Engineer: The target is an Lrp/AsnC family transcriptional regulator, the leucine-responsive regulatory protein from Roseobacteraceae.

Target sequence: MALRDLDATDHKILSVLQVDGRISNLELAQRVGLSPTPCSRRVRRLEQSGIITGYGAKIDLSNQREGITVQVSIRLAGQKPDDIDAFTNAVNQIPEITECLLVTGNVDYLLTVQTDSVDGLRDFVLSKLKNIPCVSETTTMLILGSIKSR

Starting antibody Fv, numbered sequentially along each chain: VH: QVQLQESGPGLVKPSETLSLTCTVSGYSVSGGRFWGWIRQPPGKGLEWIGSILGKKFPLYNPSLKTRVTISVDTSKNQFSLKLSSVTAADTAVYYCARLRSAKIPKSGFGGNAFEIWGQGTMVTVSS VL: QSALTQPPSASGSPGQSVTISCTGTSSNIGGRNYVSWYQQHPGKAPKLMIYEDSKRPSGVPDRFSGSKSGNTASLTVSGLQAEDEADYYCSSNVNGRYWVFGGGTKLTVL

A model of the two together, with the target as the first chain:
């Protein structure tokens, strides 16, 4: 099921859930103009199809003394399929990496890395990144703050 | 066609080191996949021991971590398991396996599957 | 003792459908953790039947299907055949750090 197969009611359900993921089905149904059963059926379909990938709390970690978020730029030494495969497989086994973007320009990937301490970042994540086959360069940028986010 | 074959001694004495080798044919052991070891005690379920990507990226079961070393020999196209200080509890069929690639994770977290398995080799720990 | 709970046995008659459950927590089955399923005949190596919750490798019949809801993954075998009699294991990659297997379910075809 692709995004382009969604109707206007599906999109409205998604926009409400994106802001209030704990909304009751009754209230959601009222907001989107459905009775509860069709609303619940649509939500389940969106979950099972993978359009809704999950739910989670947004947590303010800016006041946590040990929470650290960095961006890491990655350059691969080689661009062969085996090199890309190795990188992808390794990244999928480093849970501190919360985002991995394939980019254009002078680097190949941008990672978002979240750890609970400076020692965790250095000893576990940056060491693991350098042990990934085919990684030739890493540049770590500490995120000092979020100026704007959606 | 990718094939995996375990080899090594079938009998190991207590307190010694269990050493097994998996010979890979039809694919390079350095080809970008994780290579895993899984064991199964007689009449019991499967237990993951560890996996390795390339020569320097091992992952180990926390319950075995202090006793396990997995290594890769690219010249022989093999990867190996060493499990130190064995006891009777380490008696099992040992399997090697190649993990499936997850090139573009959409909604999943971390989960490669064990797609290709060796035949298994029985290792008995006994005096 | 397994972190993933499966019923120890399941059974069905030829042609019927059987569902095997695999229950865990939000850290190993729930959330974004992928589940895989393995079939093992006596004396043989396991064979991958389902990966990424619901995908079938090439050569696995479409009568094997996987699904996941909340903290429970399910393997459904429809059109049950005698050769489906085997042990079945679920597996998950816990928090991206290590793999665990369920305790196994012995499927008997009556």
């Amino acid at each position: 099921m692709a995004l382009r197969d969604l109707d206007a009611t599906d999109h409205k359900i998604l926009s409400v859930l994106q802001v209030d993921g704990r909304i009751s089905n009754l209230e959601l149904a009222q907001r989107v103009g459905l009775s509860p059963t069709p609303c619940s059926r649509r939500v389940r379909r969106l979950e099972q199809s993978g359009i809704i990938t999950g739910y989670g709390a947004k947590i303010d970690l800016s006041n946590q003394r040990e929470g650290i978020t960095v961006q890491v730029s990655i350059r691969l030494a080689g661009q062969k399929p085996d090199d890309i495969d190795a990188f992808t497989n390794a990244v999928n086994q480093i849970p501190e990496i919360t985002e991995c973007l394939l980019v254009t320009g002078n680097v190949d990937y941008l990672l978002t890395v979240q750890t609970d301490s400076v020692d965790g970042l250095r000893d576990f994540v940056l060491s693991k990144l350098k042990n990934i086959p085919c990684v030739s360069e890493t540049t770590t940028m500490l995120i000092l703050g979020s100026i704007k986010s959606r | 066609q990718v094939q995996l074959q375990e080899s090594g001694p079938g009998l190991v004495k207590p307190s010694e080191t269990l050493s097994l080798t998996c010979t890979v044919s039809g694919y390079s052991v350095s080809g970008g996949r994780f290579w895993g070891w899984i064991r199964q005690p007689p009449g019991k379920g499967l237990e993951w021991i560890g996996s390795i990507l390339g020569k320097k990226f091992p992952l180990y079961n926390p319950s075995l971590k202090t006793r396990v070393t997995i290594s890769v020999d690219t010249s022989k196209n093999q990867f190996s398991l060493k499990l130190s200080s064995v006891t009777a509890a380490d008696t099992a069929v040992y399997y090697c396996a190649r993990l499936r690639s997850a090139k573009i994770p959409k909604s999943g977290f971390g989960g490669n599957a064990f797609e290709i398995w060796g035949q298994g080799t029985m290792v008995t720990v006994s005096s | 003792q397994s972190a993933l709970t499966q019923p120890p046995s399941a059974s069905g008659s030829p042609g019927q459908s059987v569902t095997i459950s695999c229950t865990g927590t939000s850290s190993n089955i729930g959330g974004r953790n992928y589940v895989s399923w393995y079939q093992q005949h006596p004396g043989k190596a396991p064979k991958l039947m389902i990966y990424e919750d619901s995908k079938r490798p090439s050569g696995v019949p479409d009568r094997f299907s996987g699904s996941k809801s909340g903290n429970t993954a399910s393997l459904t075998v429809s059109g049950l055949q005698a050769e489906d009699e085997a042990d079945y294991y679920c597996s998950s990659n816990v928090n991206g750090r290590y793999w665990v297997f369920g305790g196994g379910t012995k499927l008997t075809v009556l």

Analyst: All structures and binding effects discussed here are computed, not measured.

Engineer: In the first trial, does the VH G32L variant lose affinity for the target?

Analyst: Yes, the predicted loss is large. In CDR-H1, G32 hydrogen-bonds through its backbone to target N89, and with leucine no reliable complex emerges. Glycine may allow a close approach or backbone shape that a bulky residue cannot.

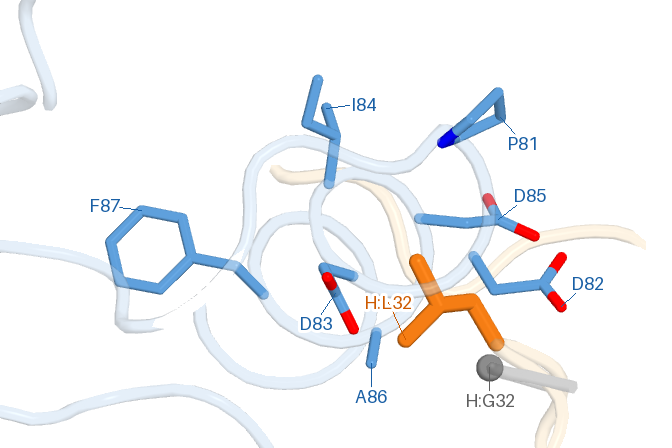
VH G32L overlaid on the parent pose near target D82, D85 and A86, with the old side chain gray, the new one orange and target residues blue. Each close-up shows one of several predicted models, with close polar atoms joined by dashes; the text goes by what most predictions agree on, which may be fewer bonds.

Engineer: Predict the outcome of VH F34Y with VH G110N on complex formation.

Analyst: It is predicted to be strongly disfavoured. F34 in CDR-H1 rests against target N89 and Q93, while G110 in CDR-H3 grazes target N92 and Q93. The variant's placement is uncertain. Both mutations add polar bulk near target Q93, and either could be responsible.

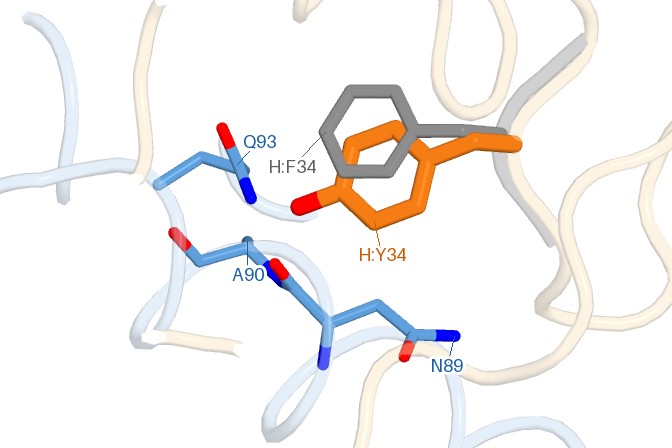
VH F34Y overlaid on the parent pose, with target N89, A90 and Q93.

Engineer: Does VH L53M bind more tightly than the parent sequence?

Analyst: No, predicted binding is weaker. L53 in CDR-H2 sits against target A86, A90 and P133. With methionine the antibody docks differently, and the residue meets target I68, V118 and L142. Branched leucine may fit the original hydrophobic patch better than a longer, flexible chain.

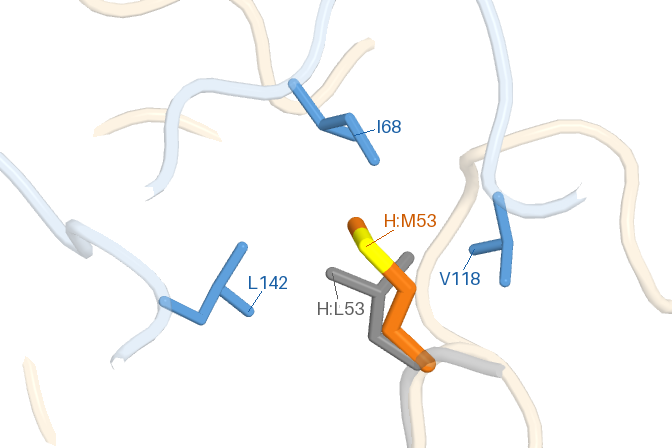
VH L53M with target I68, V118 and L142, the parent overlaid on the variant's pose.

Engineer: Does VH P105H with VL R97V sacrifice binding strength?

Analyst: Yes, a great deal of predicted strength goes, and no dependable pose remains. VH P105 in CDR-H3 only brushes target N92. VL R97 in CDR-L3 lies against target P95 and forms a salt bridge with E96, though it is also near the like-charged K128. Valine cannot make that bridge, but replacing the rigid proline could matter too.

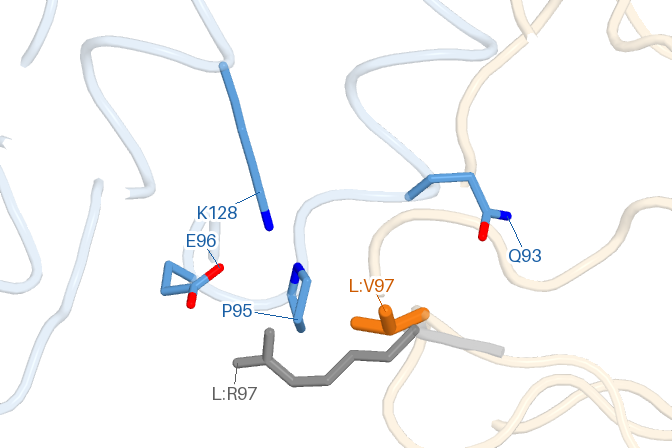
VL R97V overlaid on the parent pose, with target P95, E96 and K128.

Engineer: Summarise the binding consequence of VH F57W.

Analyst: Reduced binding is predicted. F57 in CDR-H2 nestles among target A90, I94, K128, N131 and I132. Tryptophan keeps A90, I94 and N131 but trades K128 and I132 for Q93 and P133, and VH K56 loses its contact with N131. The larger ring seems to seat differently and disturb its neighbour.

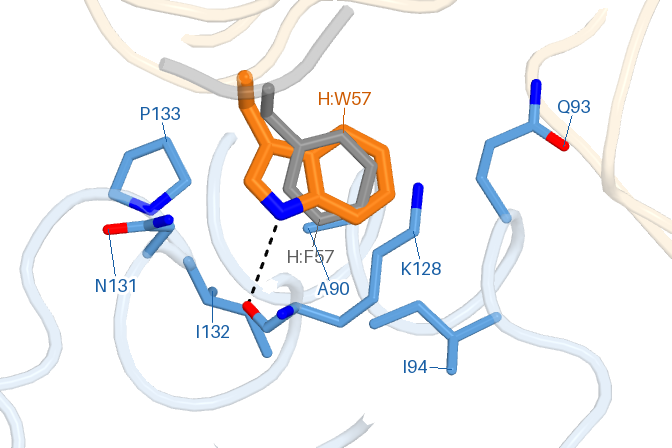
VH F57W among target A90, Q93, I94, K128, N131, I132 and P133.

Engineer: Does VH L53P lose affinity?

Analyst: Yes, predicted affinity falls sharply, with no trustworthy pose. Proline probably cannot cover target A86, A90 and P133 as leucine does, and it may distort CDR-H2. Given the methionine result, hydrophobicity alone seems insufficient here.

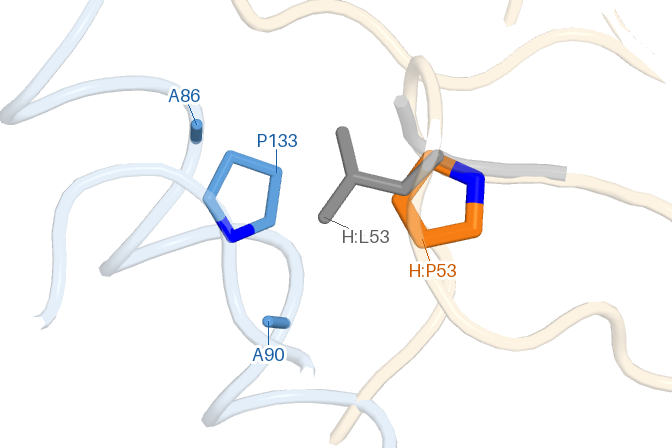
VH L53P overlaid on the parent pose, with target A86, A90 and P133.

Engineer: What does VH S101K with VL N93Q do to complex formation?

Analyst: It is predicted to be heavily disfavoured. VH S101 in CDR-H3 hydrogen-bonds to target D85 and N89, and VL N93 in CDR-L3 to target Q93. The variant has no well-defined placement. Lysine could in principle pair with D85, but both replacements are longer and may overshoot their partners. Their effects cannot be separated.

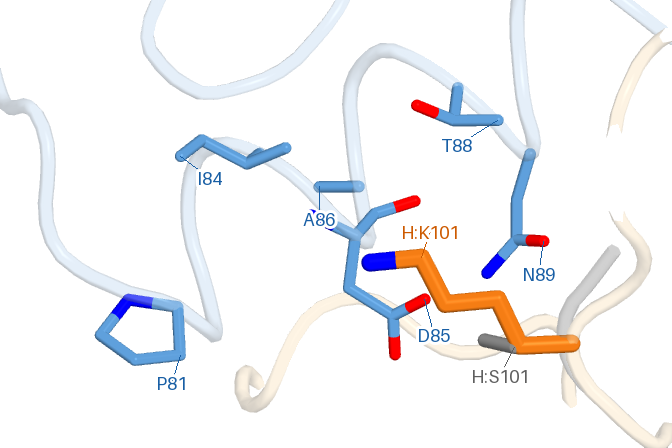
VH S101K overlaid on the parent pose, with target D85, T88 and N89.

Engineer: Does VH F57A with VH R100F bind more tightly than the parent sequence?

Analyst: No, binding is expected to be far weaker, and the docking is unresolved. Alanine removes the ring that fills the space by target A90, I94 and I132. That is a plausible cause, but R100 in CDR-H3, which skims target N89, also loses its charge.

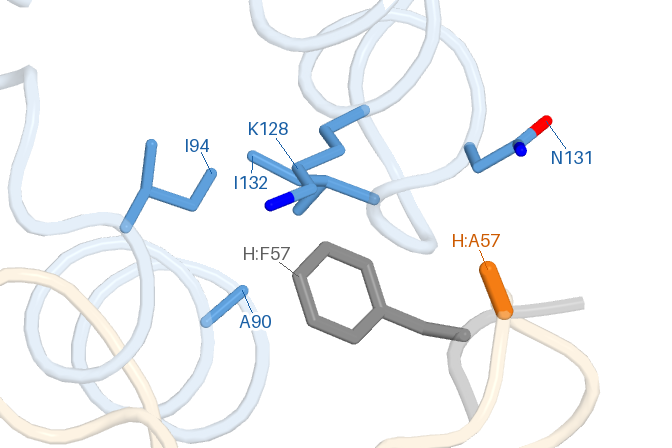
VH F57A overlaid on the parent pose, with target A90, I94, K128, N131 and I132.

Engineer: Does VH G31S sacrifice binding strength?

Analyst: Yes, predicted strength drops, and the pose becomes uncertain. G31 in CDR-H1 makes only glancing contact with target D82 and D85, which explains little. The loop may rely on glycine's flexibility.

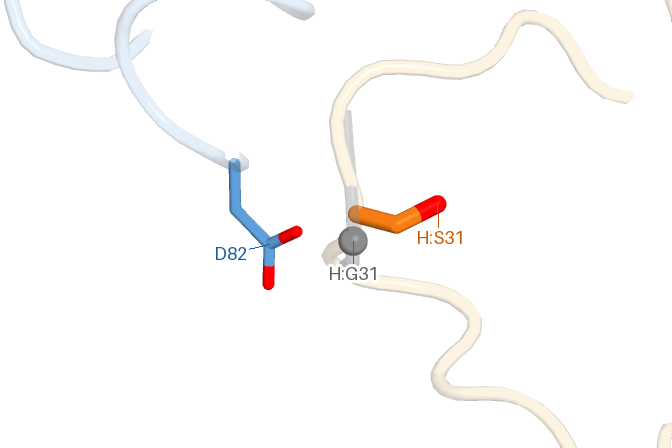
VH G31S overlaid on the parent pose, with target D82.

Engineer: Summarise the consequence of VH F34L.

Analyst: Greatly reduced binding is predicted, without a credible pose. Leucine stays hydrophobic but lacks the flat ring that lies against target N89 and Q93. This mutation comes alone, so it suggests that phenylalanine's shape matters.

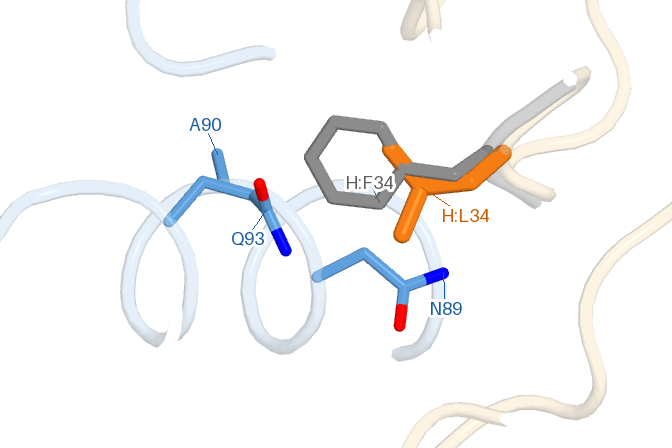
VH F34L with target N89, A90 and Q93.

Engineer: Does VH P58L lose affinity?

Analyst: No, it gains predicted affinity and becomes the parent sequence. Neither proline nor leucine at this CDR-H2 position touches the target consistently, so contacts do not explain the gain. Removing proline's constraint may let the backbone between VH F57 and L59 settle more comfortably.

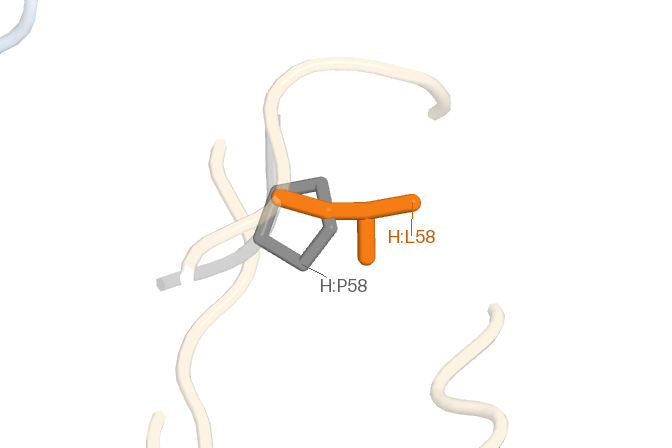
VH P58L, with no target residue close enough to draw.

Engineer: Predict the outcome of VH A102G with VL N95G.

Analyst: Complex formation is predicted to be about the same, and the parent sequence stays. In CDR-H3, glycine keeps A102's backbone hydrogen bond to target N89 but gives up its packing against N92, while VH I104 picks up target C100. VL residue 95 in CDR-L3 grazes target P95 either way. Both side chains look dispensable, unless their effects cancel.

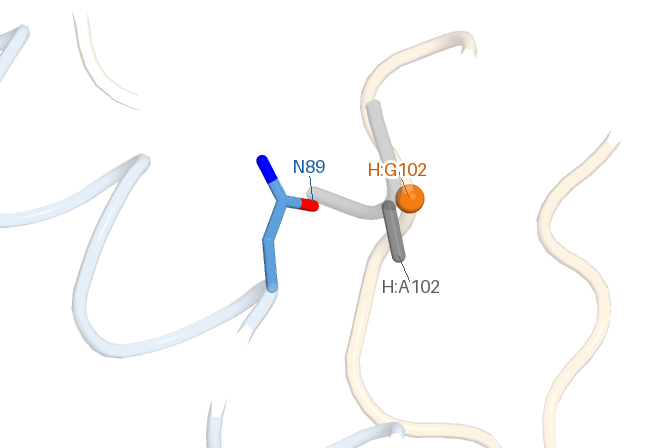
VH A102G with target N89, the parent overlaid on the variant's pose.

Engineer: Does VH F57Y bind more tightly than the parent sequence?

Analyst: No, predicted binding is much weaker, with no convincing pose. Tyrosine adds only a hydroxyl, but near target A90, I94 and I132 it may lack room or a hydrogen-bond partner. Together with the tryptophan and alanine variants, this suggests a site closely fitted to phenylalanine.

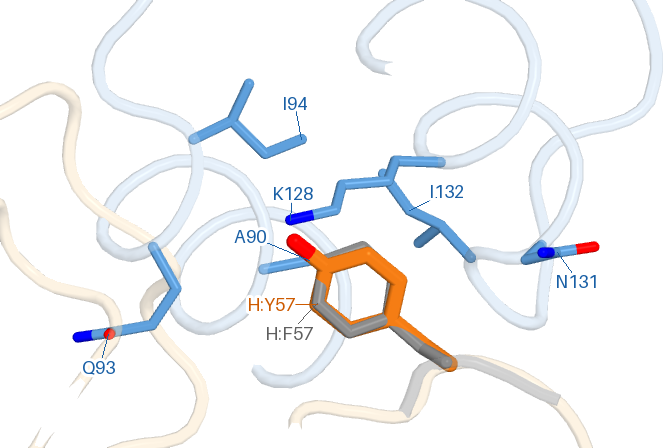
VH F57Y overlaid on the parent pose, with target A90, I94, K128, N131 and I132.

Engineer: Does VH N112H with VL N93T sacrifice binding strength?

Analyst: No, predicted strength improves, and both mutations join P58L in the parent sequence. VH N112 in CDR-H3 only skims target N89 and Q93. Histidine packs against target N89, N92 and Q93, and hydrogen-bonds to N92 and the backbone of N89. VL T93 gives up asparagine's hydrogen bond to target Q93 and just brushes it.

Elsewhere, backbone hydrogen bonds appear from VH L58 to target K128 and from VL R97 to target Q93. VH I104 meets target N92, while VH A102 loses its backbone bond to N89. Histidine's polar ring plausibly suits this amide-rich surface, but neither mutation is tried alone, so the gain belongs to the pair.

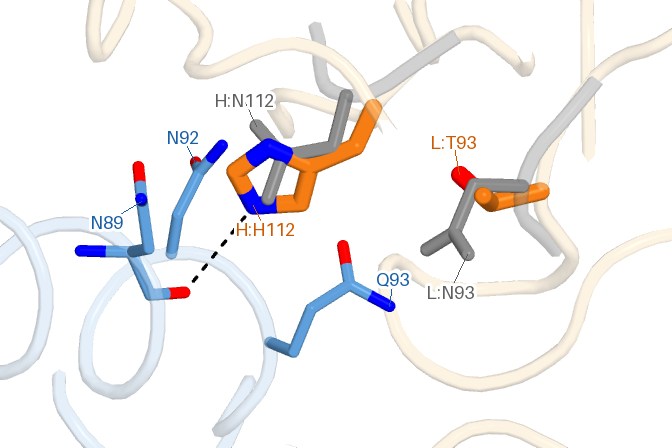
VH N112H and VL N93T with target N89, N92 and Q93, the parent overlaid on the variant's pose.

Engineer: Summarise the consequence of VH G32V with VH L59R.

Analyst: Severely reduced binding is predicted, and no pose is reliable. Valine adds bulk where G32's backbone bonds to target N89, echoing the leucine trial. However, arginine also puts a long, charged chain where L59 in CDR-H2 leans on target Q93, so either may contribute.

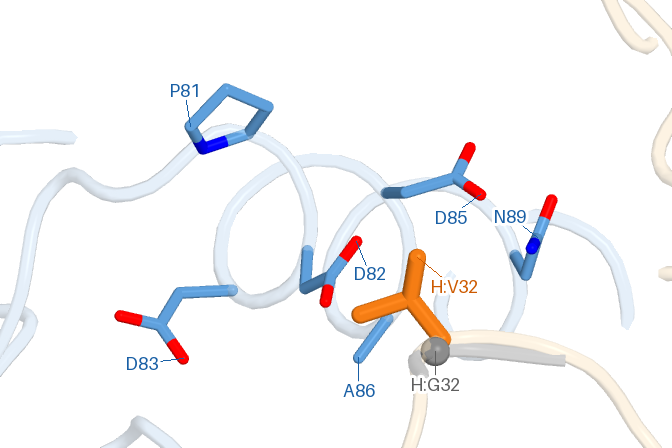
VH G32V overlaid on the parent pose, with target D82, D85, A86 and N89.

Engineer: Which design is best overall?

Analyst: The one carrying VH P58L, VH N112H and VL N93T. Its predicted binding is far better than the starting design's, and its modelled interface is moderately confident.

Final sequence: VH: QVQLQESGPGLVKPSETLSLTCTVSGYSVSGGRFWGWIRQPPGKGLEWIGSILGKKFLLYNPSLKTRVTISVDTSKNQFSLKLSSVTAADTAVYYCARLRSAKIPKSGFGGHAFEIWGQGTMVTVSS VL: QSALTQPPSASGSPGQSVTISCTGTSSNIGGRNYVSWYQQHPGKAPKLMIYEDSKRPSGVPDRFSGSKSGNTASLTVSGLQAEDEADYYCSSTVNGRYWVFGGGTKLTVL

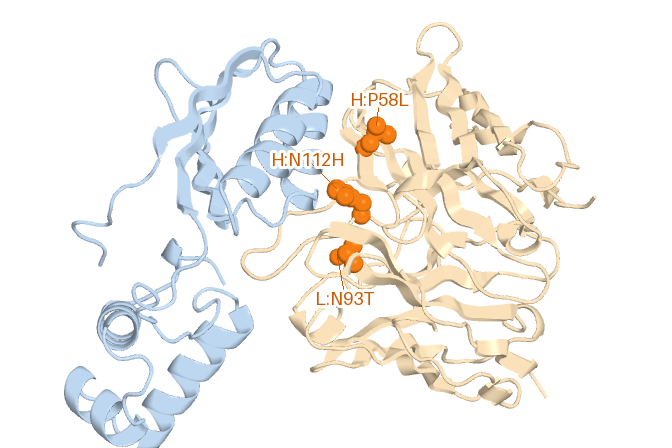
The whole final complex, with the target pale blue, the binder pale orange and side chains that differ from the start as orange spheres.

Engineer: What does this target want from a binder?

Analyst: The predictions favour a close fit along the target helix from D85 to Q93. VH G32 offers its backbone to N89, VH R33 pairs with D85, and the small hydroxyl of VH S101 bonds to both. Rings at VH F34 and H112 cover N89 and Q93, with the histidine also bonding to N92. VH L59 and VL W99 pack against Q93 as well.

Alongside, the predictions favour leucine at VH 53 against target A86 and A90, phenylalanine at VH 57 by target I94 and I132, and leucine over proline at VH 58. VH F109 covers target P95, and VL R97 supplies a positive charge for target E96.

They argue against adding side chains at VH G31 or G32, and against reshaping VH F34, L53 or F57, even conservatively. Lengthening VH S101 or removing the charge of VL R97 also looks risky, though that evidence comes only from paired mutations.